User: My target is an HTH tetR-type domain-containing protein, and I have a 74-residue minibinder for it.

Target sequence: MAEDKRLRHPPGGGYARGEETRLRIIEAAIGVFGERGFDAATTREIAQRAGVNPPALQYYFENKDGVYRACAEHMASTSRARFDPVLARVEAALKAGITEEEAIDLFCDLLDVLVEHLLNSTDYRSRHLFMARVQSGHAPDEGIEALRRKVSHPINRAATALLSRLSGLSSDDVALRMKSLMLFGQVFVFHVARPMALHLMKWNDFDADSIAAVKKMVREQTATTLRGWLTELRDTPAKK

Starting binder: SNAKTAYILFLLFIGLISVYYDRKAKGDDDESDDEIAKKVVKRMKYTHNFFKFMFGDGDMSEVDKFLDDLEKAV

The predicted pose of the binder on its target:
């Protein structure tokens, strides 16, 4: 297989060692950006933490903006990997033709992964701090944009495609978009209103058991809602 | 616009609720109104950025600027 020429490294063994060094710098930078914030972080501190000379950092990333972009892309790719299996299943199923119940099940599977992704806080401390700055608006726009491009946009596209296949409605149809928004809403409430959710549930934090409980309820409500929607659409065939 | 105003009021509602329950859980009864307002605005930005993550297919720069200005004001 041809080597990836985008890395601008000599072919062969230099590629493997160059990639290892690049990843060490990214992991160190995620820590530094999380702890210091973008403005206070320096490439010197990143190089020191990564155990590399500053010229090596400049070689791989050019400057602080380049390092941050690589961190954002790395974090987004790591998050995306969690969704790759379900997204691939959705794509394959839509291509092969699916039943209504298969579409519902895949939609529920998509929400399961989203619940885990949003509520699971078992990441390394440095990754958590980095993501907290992105989510709080105290980080360069590249952070949220990378996540949107690699994670949320593909999820929304998959969800919309499943609902369109299920309902026969266009992805632009207001009813379809509203249904999608409300189904995602049952998940995101635990995230955006986390303190309220934990208080009402009498949970100290989200753990494996509480996350499983949320997934179970979301699946039950989603399946019931989508089956009810199908019944409604069939009972008014002039509209659909 | 009415849609922008409704969205900002939604962000405020979520921010107020989140701060209320977070303070209740932590027992932070001694905070000034200014400290509480800062927390609410930070929470509004957090929720807004989550919505940009989930649904960001439109130009949200007016809301971005409003929230940034509000954060500076508190």
């Amino acid at each position: 297989m041809a080597e990836d020429k985008r890395l601008r490294h000599p072919p062969g063994g230099g590629y493997a060692r160059g990639e290892e060094t690049r990843l060490r710098i990214i992991e160190a930078a995620i820590g530094v950006f999380g702890e210091r914030g973008f403005d206070a972080a320096t490439t010197r501190e990143i190089a020191q933490r990564a155990g590399v000379n500053p010229p090596a950092l400049q070689y791989y990333f050019e400057n602080k903006d380049g390092v941050y972009r690589a961190c954002a892309e790395h974090m987004a790719s790591t998050s995306r990997a969690r969704f790759d299996p379900v997204l691939a299943r959705v794509e394959a199923a839509l291509k092969a033709g699916i039943t209504e119940e298969e579409a519902i099940d895949l939609f529920c599977d998509l929400l399961d992964v989203l619940v885990e992704h949003l509520l699971n806080s078992t990441d390394y401390r440095s990754r958590h701090l980095f993501m907290a700055r992105v989510q709080s608006g105290h980080a360069p726009d590249e952070g949220i944009e990378a996540l949107r491009r690699k994670v949320s946009h593909p999820i929304n596209r998959a969800a919309t495609a499943l609902l369109s296949r299920l309902s026969g409605l266009s992805s632009d149809d207001v009813a379809l978009r509203m249904k999608s928004l409300m189904l995602f809403g049952q998940v995101f409430v635990f995230h955006v209103a986390r303190p309220m959710a934990l208080h009402l549930m009498k949970w100290n934090d989200f753990d494996a058991d509480s996350i499983a409980a949320v997934k179970k309820m979301v699946r039950e409500q989603t399946a019931t809602t989508l089956r009810g929607w199908l019944t409604e659409l069939r009972d008014t065939p002039a509209k659909k | 616009s009415n849609a922008k105003t409704a969205y900002i009021l939604f962000l405020l509602f979520i921010g107020l609720i989140s701060v209320y329950y977070d303070r209740k859980a932590k027992g932070d009864d001694d905070e000034s109104d200014d400290e509480i307002a800062k927390k609410v605005v930070k929470r509004m930005k957090y929720t807004h950025n989550f919505f940009k993550f989930m649904f960001g297919d439109g130009d949200m720069s007016e809301v971005d600027k409003f929230l940034d200005d509000l954060e500076k004001a508190v």

What is the site like?

Advisor: It is mostly helical, with hydrophobic side chains bordered by polar ones. The structures are predictions, and every outcome is computed from them, with nothing measured.

Binder helix 1 lies against target P195, M196 and H199. Binder helix 2 covers target L118, F188, H191 and V192, and reaches the stretch from I144 to N156. Throughout, residues numbered above 100 are the target's and the rest are the binder's. The starting binder is our initial working design.

User: What does Y21A+F55D do?

Advisor: The predicted effect is negative. Beforehand, Y21 rests against target P195, M196 and H199, and F55 against L181. The variant has no reliable pose, so its contacts are unknown. Removing one ring and replacing another with a charge plausibly costs hydrophobic contact, but neither edit can be singled out.

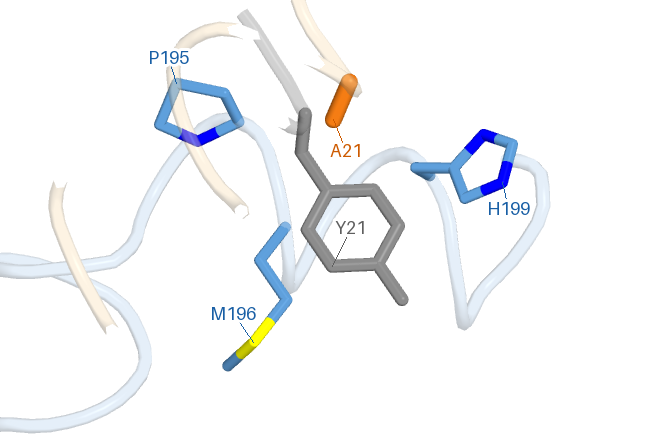
Binder edit Y21A beside target P195, M196 and H199, with the old side chain gray, the new one orange and target residues blue. The close-ups each come from a single predicted structure, whose polar contacts are dashed; the text counts only contacts that most of the models share.

User: And K24F+F51A?

Advisor: This variant comes out behind in the prediction. K24 originally touches target H199 and F51 meets F188, but the edited binder cannot be placed with confidence. Alanine may leave a gap near F188, or phenylalanine may suit position 24 poorly.

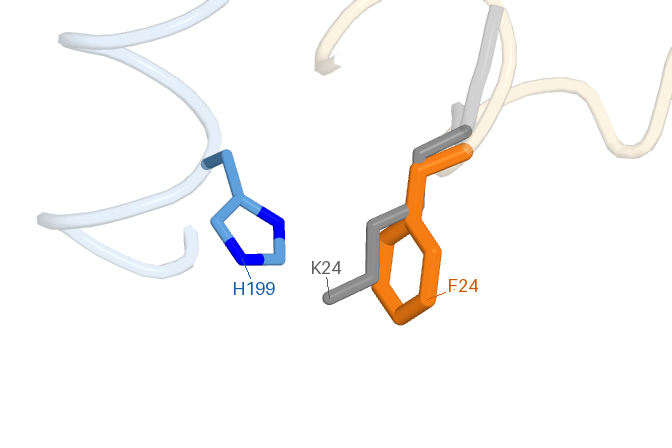
Binder edit K24F beside target H199.

User: How about Y21I+K24Q?

Advisor: Predicted affinity decreases. Both original residues lean on target H199, with Y21 also covering P195 and M196. No dependable pose emerges, so it is only an inference that these shorter side chains cover the patch less well.

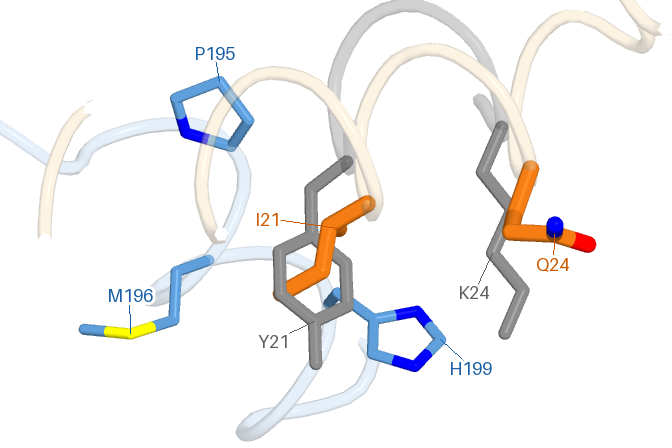
Binder edits Y21I+K24Q near target P195, M196 and H199.

User: What happens with R43H alone?

Advisor: Predicted affinity is about unchanged, and the working design keeps R43. Arginine hydrogen-bonds to the backbone of target V192, and histidine does too, which may explain the tie.

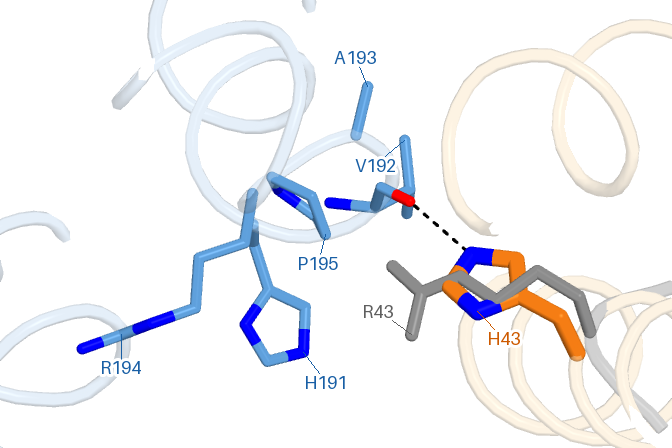
Binder edit R43H beside target H191 through P195.

User: What about S18D+F51Y?

Advisor: The pair is predicted to weaken binding. S18 sits against target P195 and F51 against F188, while the variant's placement is uncertain. Both edits add polarity beside nonpolar groups, where shedding water could be costly.

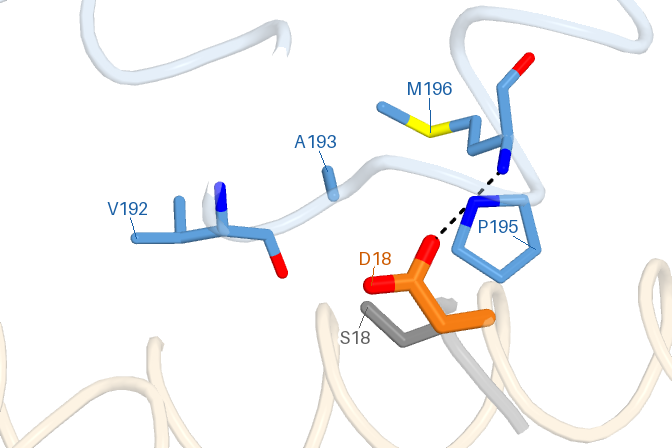
Binder edit S18D near target V192, A193, P195 and M196.

User: How does S18M+K52E fare?

Advisor: It falls behind in the prediction, so the starting binder stays. Before the edits, S18 contacts target P195 and K52 only grazes R148; afterwards there is no trustworthy pose. Glutamate near arginine might look attractive, and the contacts do not explain the loss.

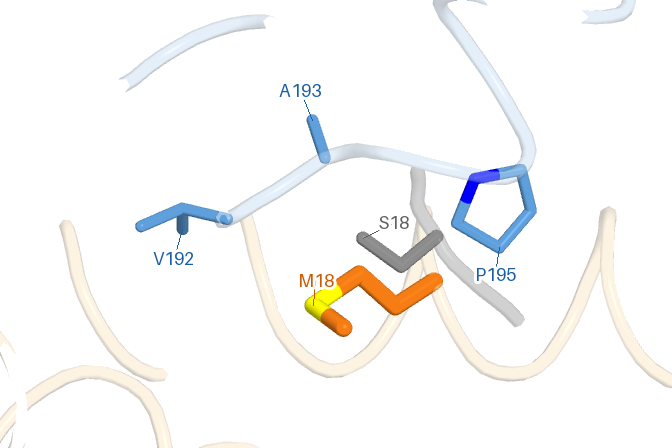
Binder edit S18M near target V192, A193 and P195.

User: And S18W?

Advisor: Predicted affinity increases greatly, and this becomes the working design. Where serine on helix 1 reaches only target P195, tryptophan spreads over V192, R194 and P195. Its broad, rigid ring probably covers surface that serine leaves open.

Elsewhere, Y46 gains contact with target S136, while the hydrogen bonds from R43 to the V192 backbone and from Y46 to H191 disappear. The added packing appears to outweigh them.

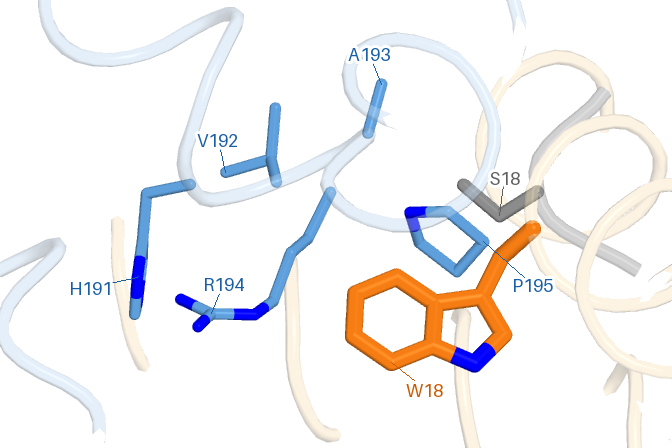
Binder edit S18W beside target H191 through P195.

User: From there, what does M54S+F55V do?

Advisor: The predicted effect is roughly neutral, and the edits are not kept. At the end of helix 2, both smaller residues still touch target F188, but position 54 loses its backbone hydrogen bond to N156 and position 55 loses L181. F53 also leaves target V151, while F51 picks up V192, which may partly compensate.

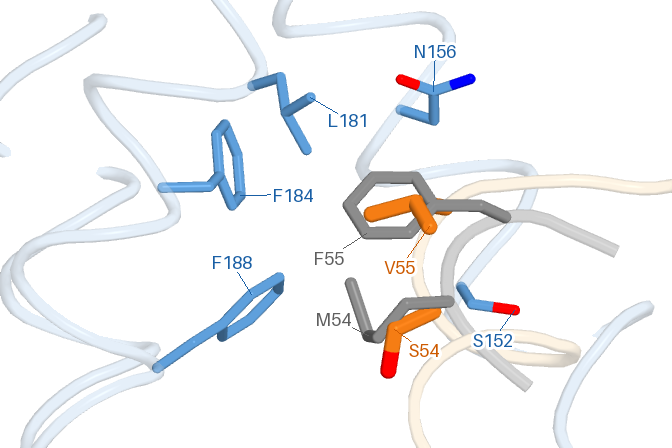
Binder edits M54S+F55V near target S152, N156, L181, F184 and F188.

User: What is the result of T47K?

Advisor: It is predicted to weaken binding. Both threonine and lysine at this helix 2 position touch target V192, and K45 gains contact with S136, so the contacts alone give no clear cause. One possibility is the cost of placing a charge beside a nonpolar valine.

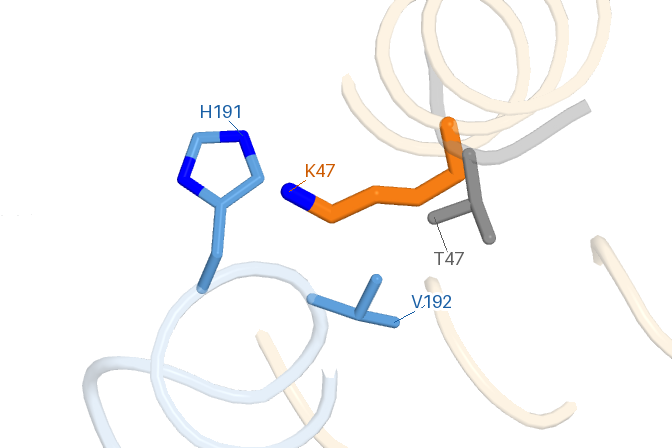
Binder edit T47K beside target H191 and V192.

User: How about F50Y?

Advisor: The predicted effect is strongly negative. F50 on helix 2 nestles among target L118, F188, H191 and V192, and with tyrosine the binder has no convincing pose. The only addition is a hydroxyl, which suggests that this pocket lacks either room or a hydrogen-bond partner for it.

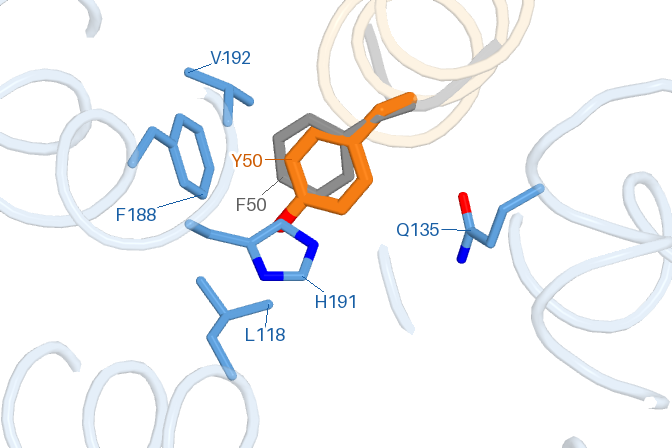
Binder edit F50Y among target L118, Q135, F188, H191 and V192.

User: And W18L?

Advisor: Predicted affinity decreases sharply, so W18 stays. Tryptophan covers target V192, R194 and P195, whereas the leucine variant cannot be positioned reliably. Hydrophobicity alone seems insufficient here; the size and flat shape of the ring probably matter.

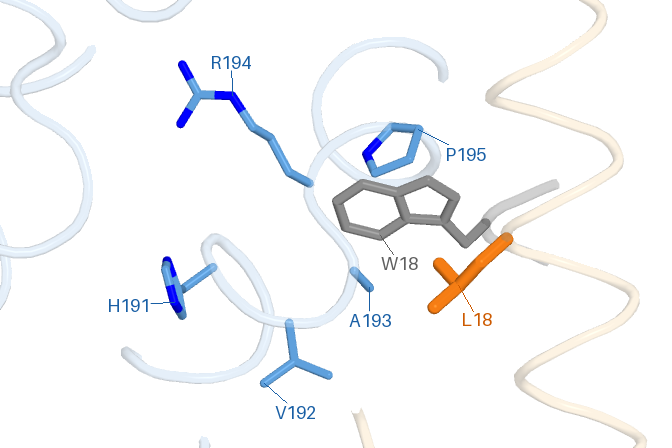
Binder edit W18L beside target H191 through P195.

User: What comes of D22E+K52Q?

Advisor: It comes out about level in the prediction and is not carried forward. Glutamate on helix 1 keeps aspartate's charge and its contact with target P195. Q52 makes a backbone hydrogen bond with R148, which K52 only brushes, but that brings no evident benefit.

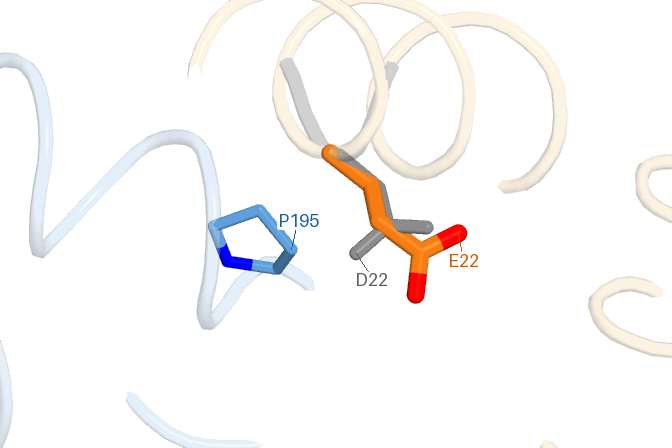
Binder edit D22E beside target P195.

User: What about M54W+K72D?

Advisor: This variant is predicted to strengthen binding, and both edits enter the working design. M54 touches target F188 and has a backbone hydrogen bond to N156. Tryptophan retains these and extends to L114, S152 and I155, apparently filling a largely hydrophobic recess. Y46 regains its hydrogen bond to target H191 while leaving S136, and K52 gains a backbone hydrogen bond to R148.

Position 72 on helix 3 has no lasting target contact as either residue. W54 is therefore the likelier contributor, although the variant does not isolate it.

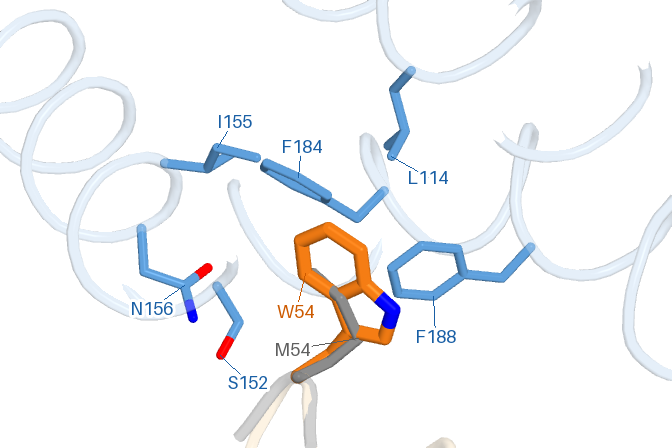
Binder edit M54W among target L114, S152, I155, N156, F184 and F188.

User: How does Y21H compare?

Advisor: It comes out behind in the prediction. Histidine touches target P195, M196 and H199 just as tyrosine does, but nearby K24 loses H199. The smaller, more polar ring may cover this patch less fully and support K24 less well.

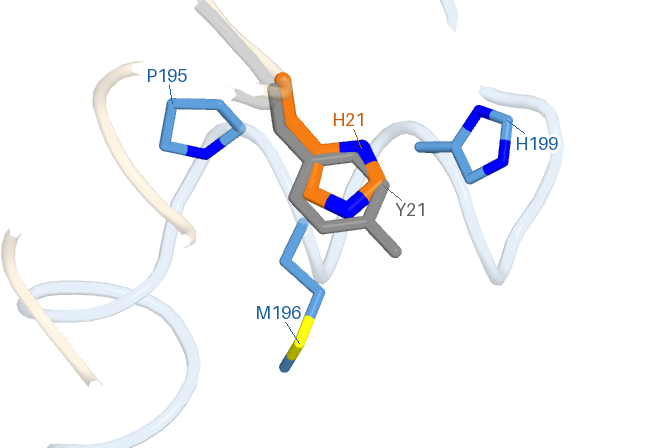
Binder edit Y21H beside target P195, M196 and H199.

User: And K52L?

Advisor: Predicted affinity holds about steady, so K52 remains. The backbone hydrogen bond with target R148 gives way to a glancing contact, and Y46 recovers S136. With glutamine also tolerated in its paired variant, that bond seems to matter little.

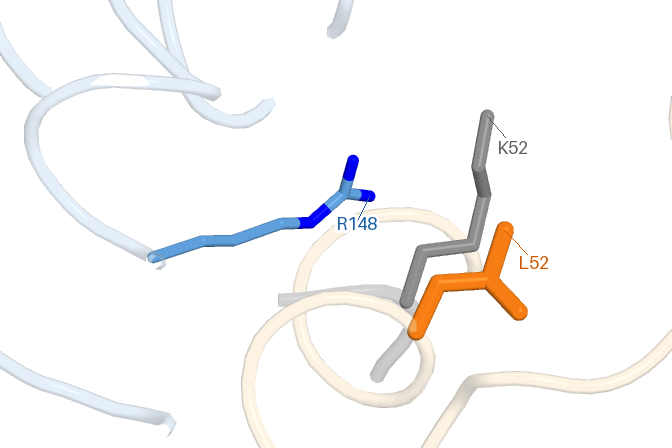
Binder edit K52L beside target R148.

User: What does F53M+F55Y do?

Advisor: The pair comes out ahead in the prediction and joins the working design. M53 keeps target L147, R148 and the backbone hydrogen bond to S152, but gives up phenylalanine's contacts with I144, V151 and its packing on S152. Y55 lies against L181 and F188, as F55 does. Meanwhile, F51 gains target V192, W54 settles against N156, and Y46 loses its hydrogen bond to H191.

Flexible methionine may let helix 2 seat better, but the contacts give no clear explanation, and neither edit can take the credit alone.

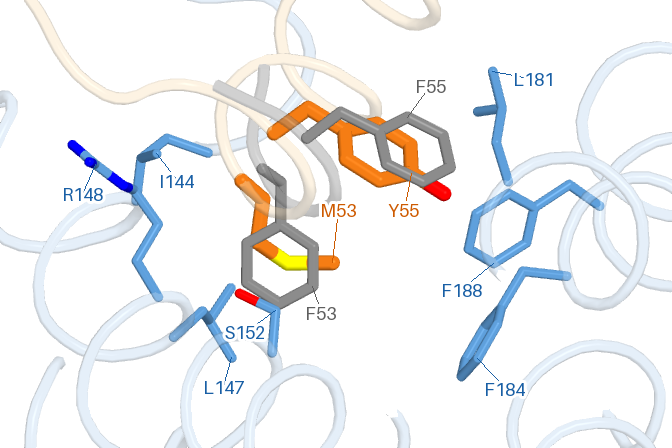
Binder edits F53M+F55Y near target I144, L147, R148, S152, L181, F184 and F188.

User: How about K45R+F50L?

Advisor: The predicted effect is negative. Leucine keeps target F188 and H191 but misses L118 and V192, which phenylalanine reaches. R45 still touches S136, without lysine's hydrogen bond to its backbone. F51 loses target V192 and E71 loses its hydrogen bond to H138, while I14 gains V192 and K42 gains S136. An underfilled pocket at position 50 is a plausible cause, though the lost hydrogen bonds could contribute.

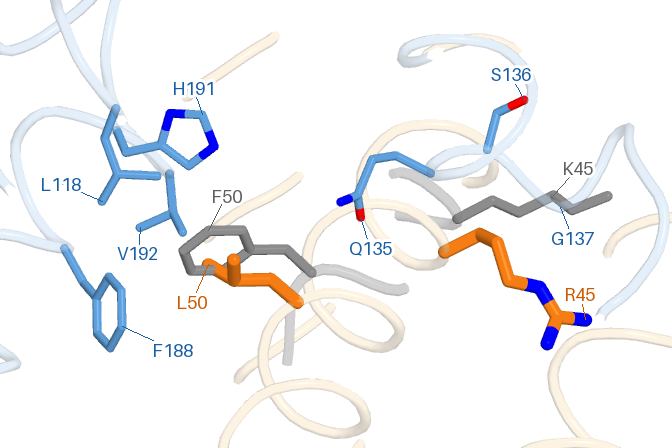
Binder edits K45R+F50L near target L118, S136, F188, H191 and V192.

User: And Y21M+F50L?

Advisor: It comes out far behind in the prediction. L50 again falls short of target L118 and V192. M21 keeps tyrosine's partners P195, M196 and H199, yet K24 loses H199, as it does with Y21H. K45 also stops packing against target S136 and F51 against V192, although K42 gains S136. Removing a ring from each helix may loosen both patches at once, but their shares cannot be separated.

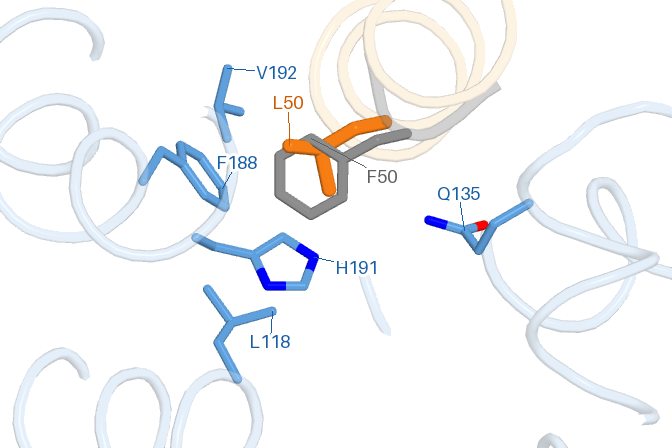
Binder edit F50L among target L118, Q135, F188, H191 and V192.

User: Which design is best overall?

Advisor: It is the working design carrying S18W+F53M+M54W+F55Y+K72D. It comes out far ahead of the start in the prediction, with a confidently modelled interface.

Final sequence: SNAKTAYILFLLFIGLIWVYYDRKAKGDDDESDDEIAKKVVKRMKYTHNFFKMWYGDGDMSEVDKFLDDLEDAV

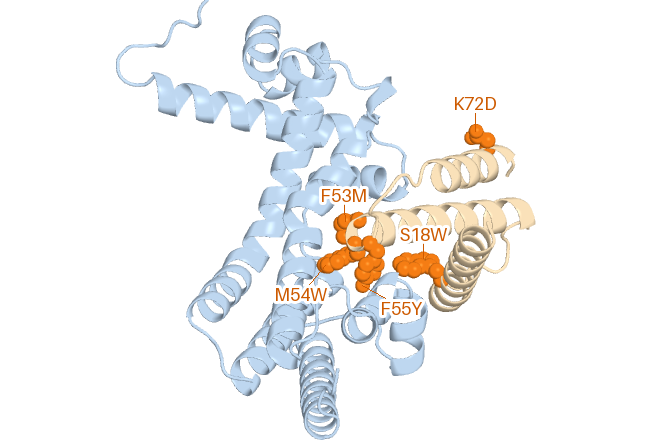
The whole final complex, with the target pale blue, the binder pale orange and side chains that differ from the start as orange spheres.

User: So what does this target want from a binder?

Advisor: The predictions favor aromatic side chains fitted to particular patches. The clearest cases are tryptophan at binder position 18, over target V192, R194 and P195, and phenylalanine at 50, among L118, F188, H191 and V192. Tyrosine is favored at 21, against P195, M196 and H199, with K24 alongside.

At the end of helix 2, they favor tryptophan at 54 reaching target L114 and I155, methionine at 53 beside L147 and R148, and tyrosine at 55 against L181 and F188. That evidence comes from paired edits, and smaller residues at 54 and 55 are tolerated together. Positions 22, 43 and 52 accept some substitutions with little predicted change.

The predictions argue against leucine at 18, histidine at 21, lysine at 47 and a hydroxyl on the ring at 50. Paired variants also caution against shrinking F50, replacing F51, or putting aspartate at 18 or 55. Overall, close coverage of nonpolar surface appears to matter more for predicted affinity than preserving any single hydrogen bond.